# Shaping a minibinder against UPF0250 protein Hneap_1265

The target was Hneap_1265, a small UPF0250 family protein from Chromatiales. Its binding site spanned an exposed beta sheet, a hairpin loop at the sheet's edge, the C-terminal strand with its neighbouring helix, and a long N-terminal helix.

Target sequence: MDEFLTDKELEIQKHNEEVKAEEAALERETLLEFPCQFPIKIMGPATDDFEAQIRALVTAQLGELPASVWKIRPSAKGNFVGMTLTFTATSKAQIDALYRAITAHPDVKMCL

Starting binder, 63 residues in three helices: QKKKLKKKKKKLILKNPKKKLKELPNEKSRELFEKYESKLEERDDIESTDDVMLKIAEILENQ

Predicted starting complex, target first:
């Protein structure tokens, strides 16, 4: 079968596999079996004050966490920062409380 | 073919924030996502759900 695929057909097969992989990743991310590794993505102004305030909010909710739970990425022009927290969630109530604390911050533009 | 599959993959990537925003008490983020969803659909550089937020940030920077 693969011996008879054109280059275009092989690219389509690869994209189908990528779509299936993305579907599985989305399902894992929305499956709430606890404990689980849960990502929260936070966007706001690219300032040291904002980052420190978000880290303090998370520490108040979850306690001290290793630095490796965070991924920090600037926006294209550097005016915004994306902070991704990946933590071990133990309940939906814990996740909801964390979202409420983060989104209550006036400088948070988006939290996913 | 390939263009159709890329479009389908992007729709799946954008489905995750829609589902999260429906389930979470996060009106600010829902409004912002809904405002820029069509511009995200026009892009060809959204490769994962991790990029959705930063691409919205990029749109805001260019206004």
């Amino acid at each position: 079968m693969d011996e008879f695929l054109t280059d275009k057909e092989l690219e389509i097969q690869k994209h189908n596999e990528e779509v299936k992989a993305e579907e599985a990743a989305l399902e894992r991310e929305t499956l709430l079996e606890f404990p689980c590794q849960f990502p929260i993505k936070i966007m706001g102004p690219a300032t040291d004050d904002f980052e420190a305030q978000i880290r303090a909010l998370v520490t108040a909710q979850l306690g001290e966490l290793p630095a490796s739970v965070w991924k920090i990425r600037p926006s294209a022009k550097g005016n915004f920062v994306g902070m991704t927290l990946t933590f071990t969630a133990t309940s939906k109530a814990q996740i909801d409380a964390l979202y409420r604390a983060i989104t209550a911050h006036p400088d948070v533009k988006m939290c996913l | 073919q390939k263009k159709k599959l890329k479009k389908k993959k992007k729709k799946l990537i954008l489905k995750n924030p829609k589902k999260k925003l429906k389930e979470l008490p996060n009106e600010k983020s829902r409004e912002l996502f809904e405002k820029y969803e069509s511009k995200l659909e026009e892009r060809d550089d959204i490769e994962s759900t991790d990029d959705v937020m930063l691409k919205i940030a990029e749109i805001l920077e260019n206004q």

All structures and binding effects here were computed, and none was measured. In each round, a script made substitutions in the incumbent, the best binder so far.

## The hairpin loop and the C-terminal region

Round 1 tried E61D, which was predicted to be deleterious. In binder helix 3, E61 had hydrogen-bonded to target S75 and the backbone of K77, G78 and N79 in the hairpin loop. Aspartate still bonded to S75 and N79, but of the backbone bonds it kept only the one to K77. With charge unchanged, shorter reach was the likely problem.

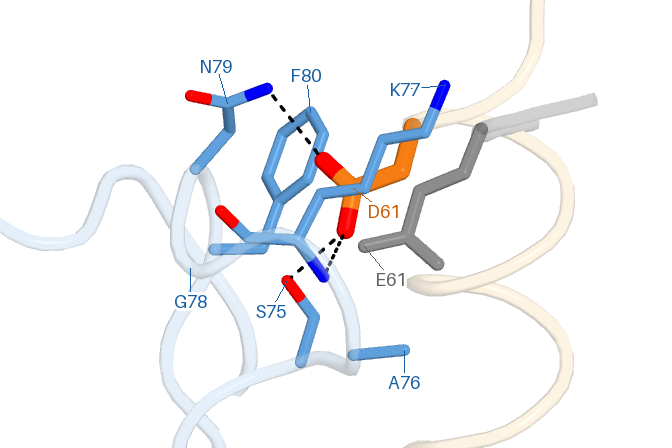
E61D beside target S75 through F80, with the old side chain gray, the new one orange and target residues blue. These views use one predicted model apiece and draw its polar contacts as dashes; a bond that most other predictions lack is treated as absent in the text.

Round 2 combined E23K, L24I and K28R, giving a better predicted binder. E23 had only grazed target K92, whereas lysine lay against target T30 and bonded to its backbone. Binder I24 retained leucine's contact with target Y99, and R28, like lysine, bonded to the backbone of target T103, H105 and V108. Carbonyls near a helix end generally suit a positive side chain. The T30 contact may have helped, but no substitution was isolated. All three were carried forward.

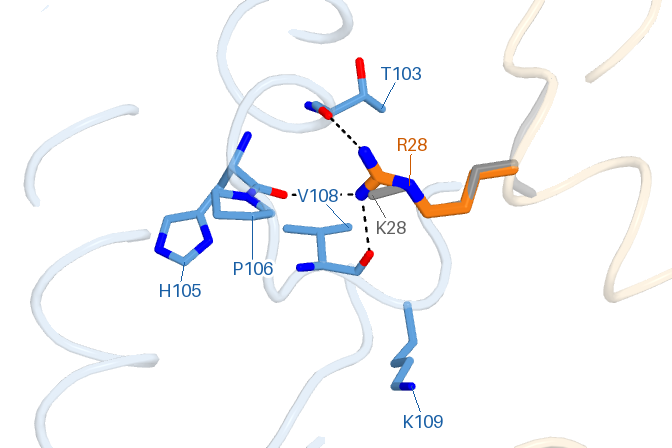
K28R beside target T103, H105 and V108.

## The sheet face and its flanks

Round 3, with L54D, A57F and E61D, was predicted to bind much more weakly. Binder position 54 traded packing against target R73 for a salt bridge. A57 had rested on target M43 and F80, and phenylalanine also reached S75, V81 and G82, while D61 lost touch with target N79 and F80. The binder shifted, possibly because the ring needed more room than the sheet allowed.

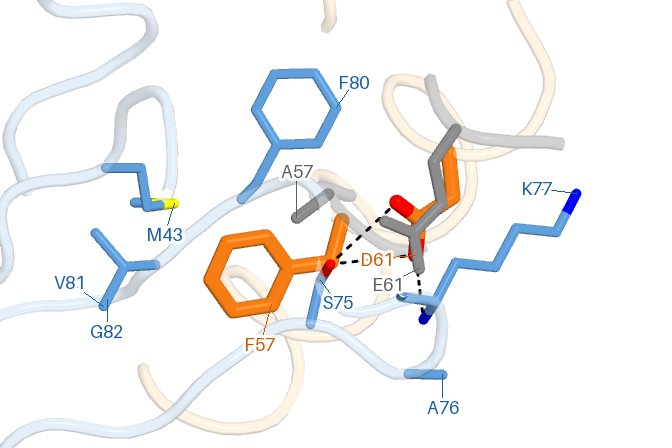
E61D and A57F near target M43, S75, K77 and F80.

In round 4, L5Q, N16R and E61S were predicted to diminish binding sharply. Binder L5 had lain against target I12, H15 and N16, the binder's own N16 had met target L26 and E29, and E61 had held the hairpin. The variant could not be placed reliably, so its contacts were unknown. Losing both a hydrophobic contact and the long carboxylate may have loosened both ends.

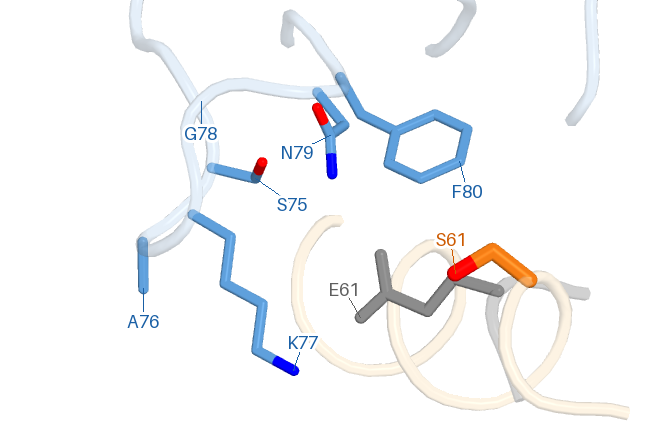
E61S with target residues S75 through F80.

Round 5 introduced I24V, I56L and A57M, and the result was expected to be a far weaker binder. Position 24 moved from target Y99 to L112, while position 56 stayed on target M110. M57 spread beyond target M43 and F80 just as phenylalanine had, and the binder again moved. This suggested crowding at position 57, although neither large residue was tried alone.

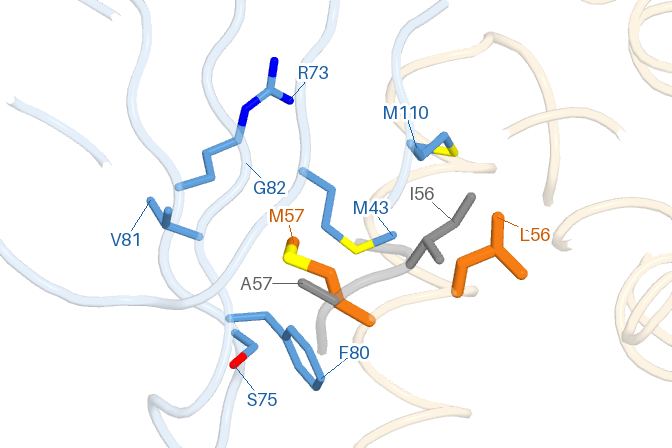
A57M and I56L near target M43, F80 and M110.

Round 6 brought L5F, K9A and S29E, together predicted to be strongly deleterious. Binder L5 and K9 had lined the target's N-terminal helix, with K9 forming a salt bridge to target E18. Binder S29 had sat against target M110 and bonded to the C111 backbone. Glutamate might fit poorly so close to a strand, but no dependable model of the complex emerged to test that idea.

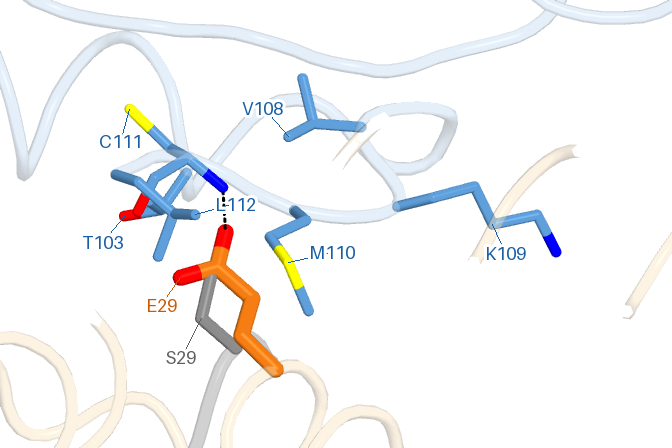
S29E beside target M110, C111 and L112.

## Contacts along binder helix 1

Round 7 tested N16I, K23R and L54D and produced a poorer predicted binder. I16 lost asparagine's contacts with target L26 and E29, and R23 merely brushed target T30, where lysine had made a hydrogen bond. D54 again replaced packing with a salt bridge to target R73, and the binder changed position. The new charge pair apparently could not offset the losses.

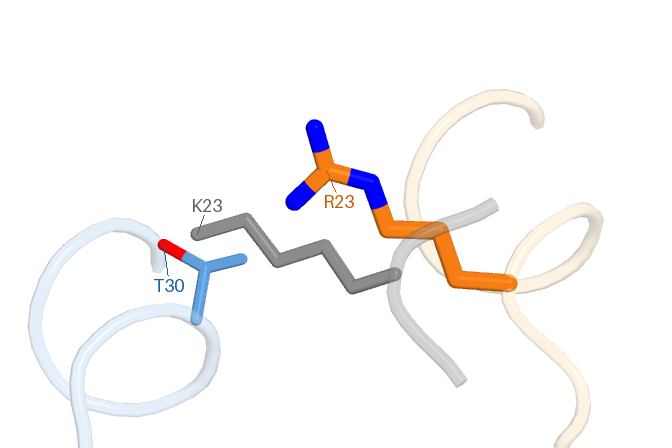
K23R near target T30, with the old binder laid onto the new pose.

Round 8 changed the same positions with N16F, K23E and L54N, and binding was predicted to be much weaker. F16 and E23 made no lasting contact, giving up target L26, E29 and T30, and N54 scarcely reached target R73 in the displaced complex. Leucine can cover the hydrocarbon part of arginine, which short polar residues do poorly, though its share of this outcome was uncertain.

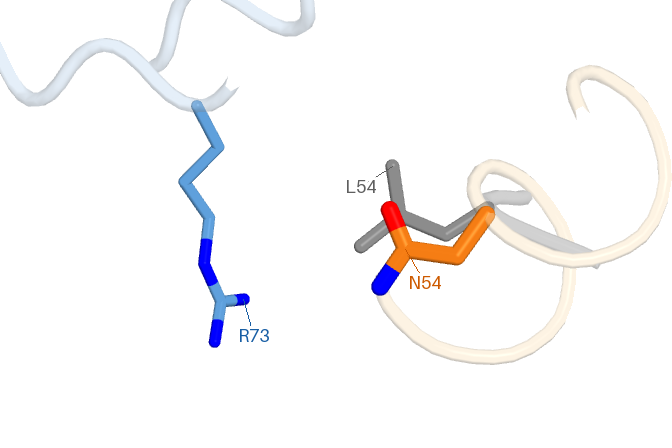
L54N near target R73, with the old binder superimposed on the new pose.

Round 9 made the single substitution P17I, which was predicted to boost binding. Both residues touched target L112. Isoleucine offers more hydrophobic surface and restores the backbone NH that proline lacks, so better packing or a more regular helix could explain the gain. Binder K20 also gained a hydrogen bond to target Y99, and binder T49 and D50 settled against target K41, while some contacts with the target's N-terminal helix disappeared. This variant became the incumbent.

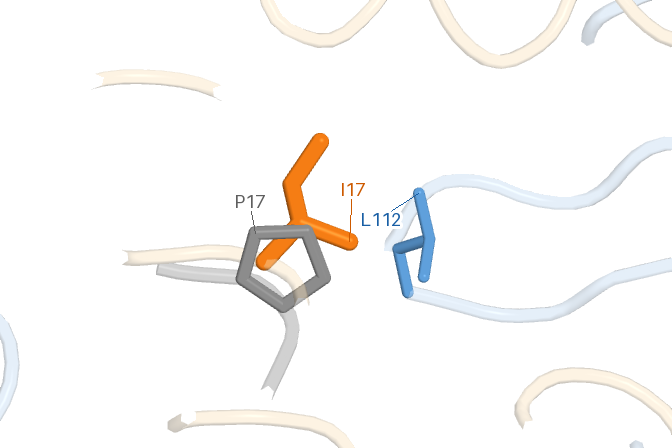
P17I beside target L112.

In round 10, N16F alone was predicted to be neutral. Asparagine had by now touched only target L26, and the ring added packing against E29 without evident benefit. The incumbent kept N16.

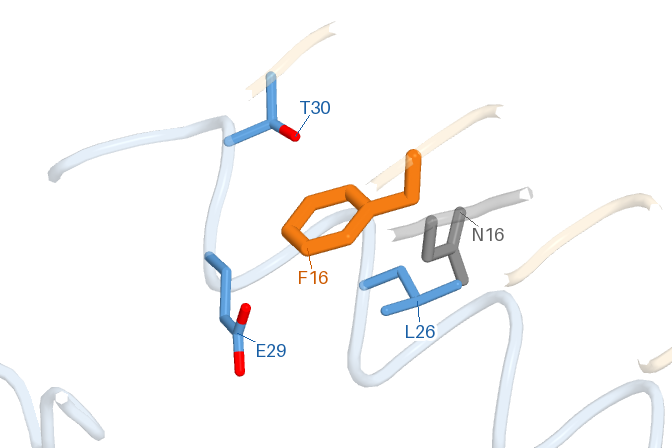
N16F near target L26, E29 and T30.

## The C-terminal strand and the hairpin

Round 11 tried L32N, and the variant was predicted to bind more weakly. In binder helix 2, leucine had covered target K109 and M110. Asparagine exchanged that packing for a hydrogen bond to the K109 backbone. A polar group must shed water to make such a bond, so it probably repaid less than the lost hydrophobic contact.

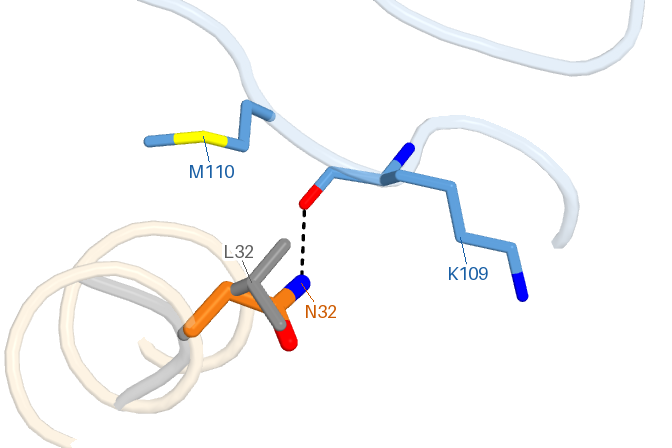
L32N beside target K109 and M110.

Round 12 grouped K9R, E58D and E61D, which were predicted to diminish binding. Position 9 moved from target E22 to V19. D58 kept its contact with target A76 and added a backbone bond, but D61 lost all of glutamate's bonds to the hairpin backbone. Given round 1, E61D was a plausible contributor.

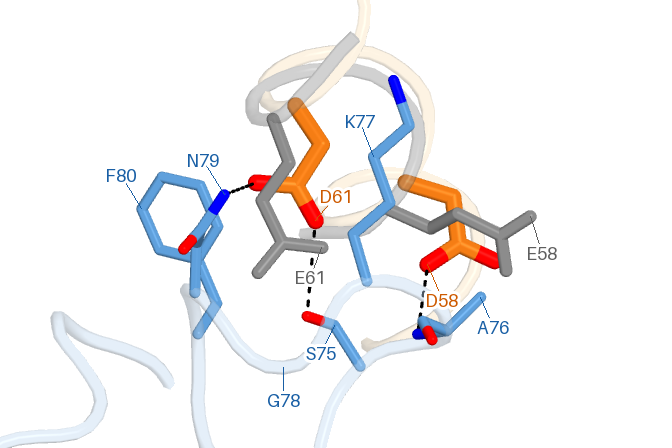
E61D and E58D with target S75 through F80.

With L32N, E58D and E61D, round 13 yielded a far poorer predicted binder. N32 again surrendered packing on target K109 and M110, and D58 exchanged packing on target A76 for a backbone bond. D61 made several hairpin bonds this time but left target F80, and binder D51 lost its salt bridge to target R73. Plentiful hydrogen bonds seemingly did not make up for these losses.

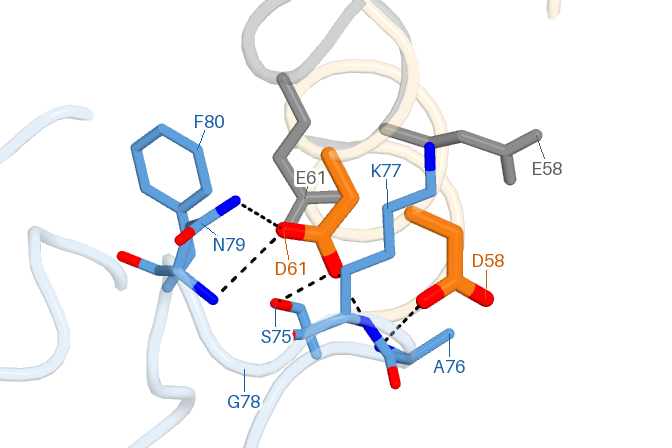
E61D and E58D near target A76, K77, N79 and F80.

## Around the rim of the interface

Round 14 applied L12A, L32R and D51L, a set predicted to be severely deleterious. Binder L12 had rested on target E22 and E23, L32 had covered target K109 and M110, and D51 had paired with target R73. No trustworthy binding arrangement was found. Arginine beside target K109 might have been repelled, but trimming L12 or removing the charge pair could also have mattered.

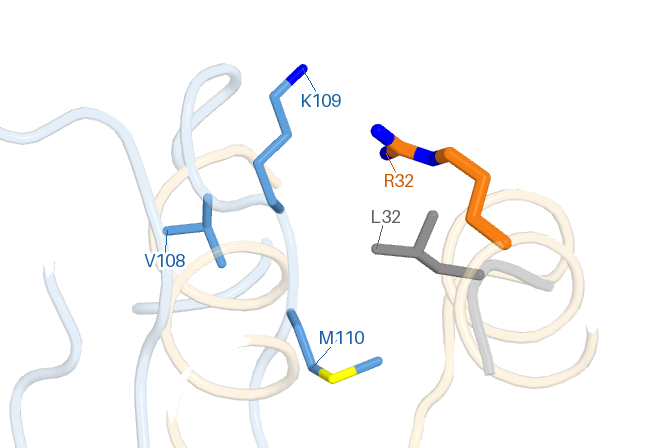
L32R near target V108, K109 and M110, with the variant laid onto the earlier design's pose.

Round 15 tested K8R, which left predicted binding essentially unchanged. Lysine had only skimmed target V19, and arginine found no consistent partner. A swap that preserved charge at a peripheral position probably had little to alter, and it was not kept.

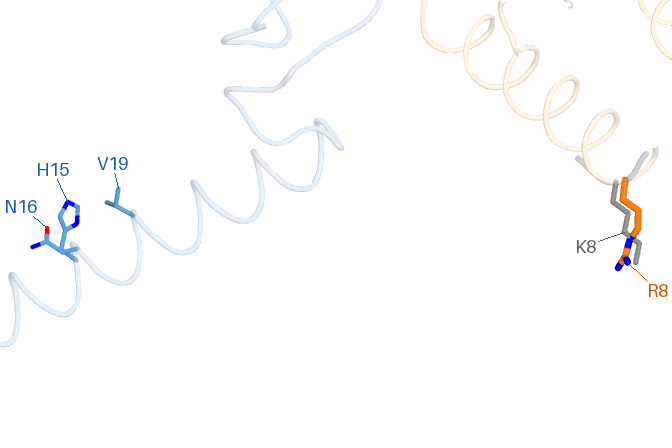
K8R near target H15, N16 and V19.

Round 16 applied E61D alone to the current incumbent, and the variant was expected to be a weaker binder. Aspartate still lay against target K77, N79 and F80 and bonded to N79, but lost the bonds to S75 and the loop backbone. As in round 1, side-chain length appeared to matter.

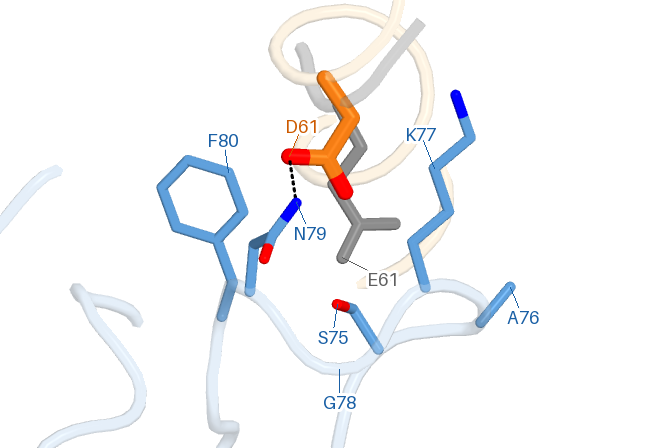
E61D alongside target S75, K77, G78 and N79.

## The interface as a whole

The best design came from round 9 and carried P17I, E23K, L24I and K28R. It was predicted to bind far more tightly than the start, with a confidently modelled interface.

Final sequence: QKKKLKKKKKKLILKNIKKKLKKIPNERSRELFEKYESKLEERDDIESTDDVMLKIAEILENQ

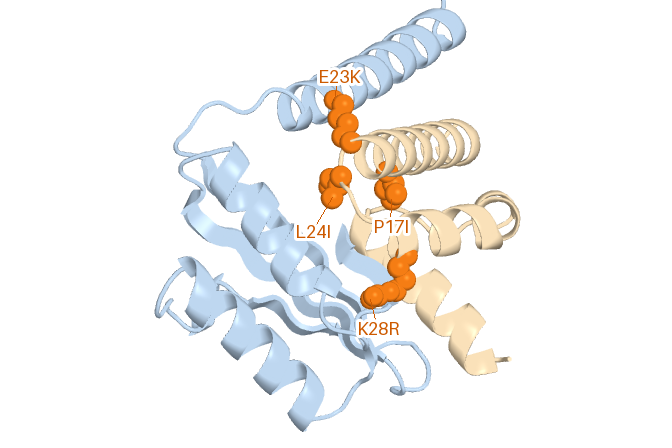
The whole final complex, with the target pale blue, the binder pale orange and side chains that differ from the start as orange spheres.

The predictions favored hydrophobic cover for the target's sheet and C-terminal strand. Binder I17 and L21 met target L112, binder L32, M53 and I56 met target M110, and binder A57 and L60 met target F80. Single substitutions gave the clearest preferences: isoleucine over proline at 17, leucine over asparagine at 32, and glutamate over aspartate at 61, where it reached the hairpin backbone.

Grouped substitutions more tentatively favored small binder residues at 29 and 57, leucine at 54, and K23, I24 and R28 together. Acidic binder D50 and D51 complemented the basic patch of target K41 and R73, while binder positions 8 and 16 each tolerated the single change tried. The predictions argued against shortening E61, adding bulk where the binder already lay close to the sheet, or trading hydrophobic packing for an extra polar bond.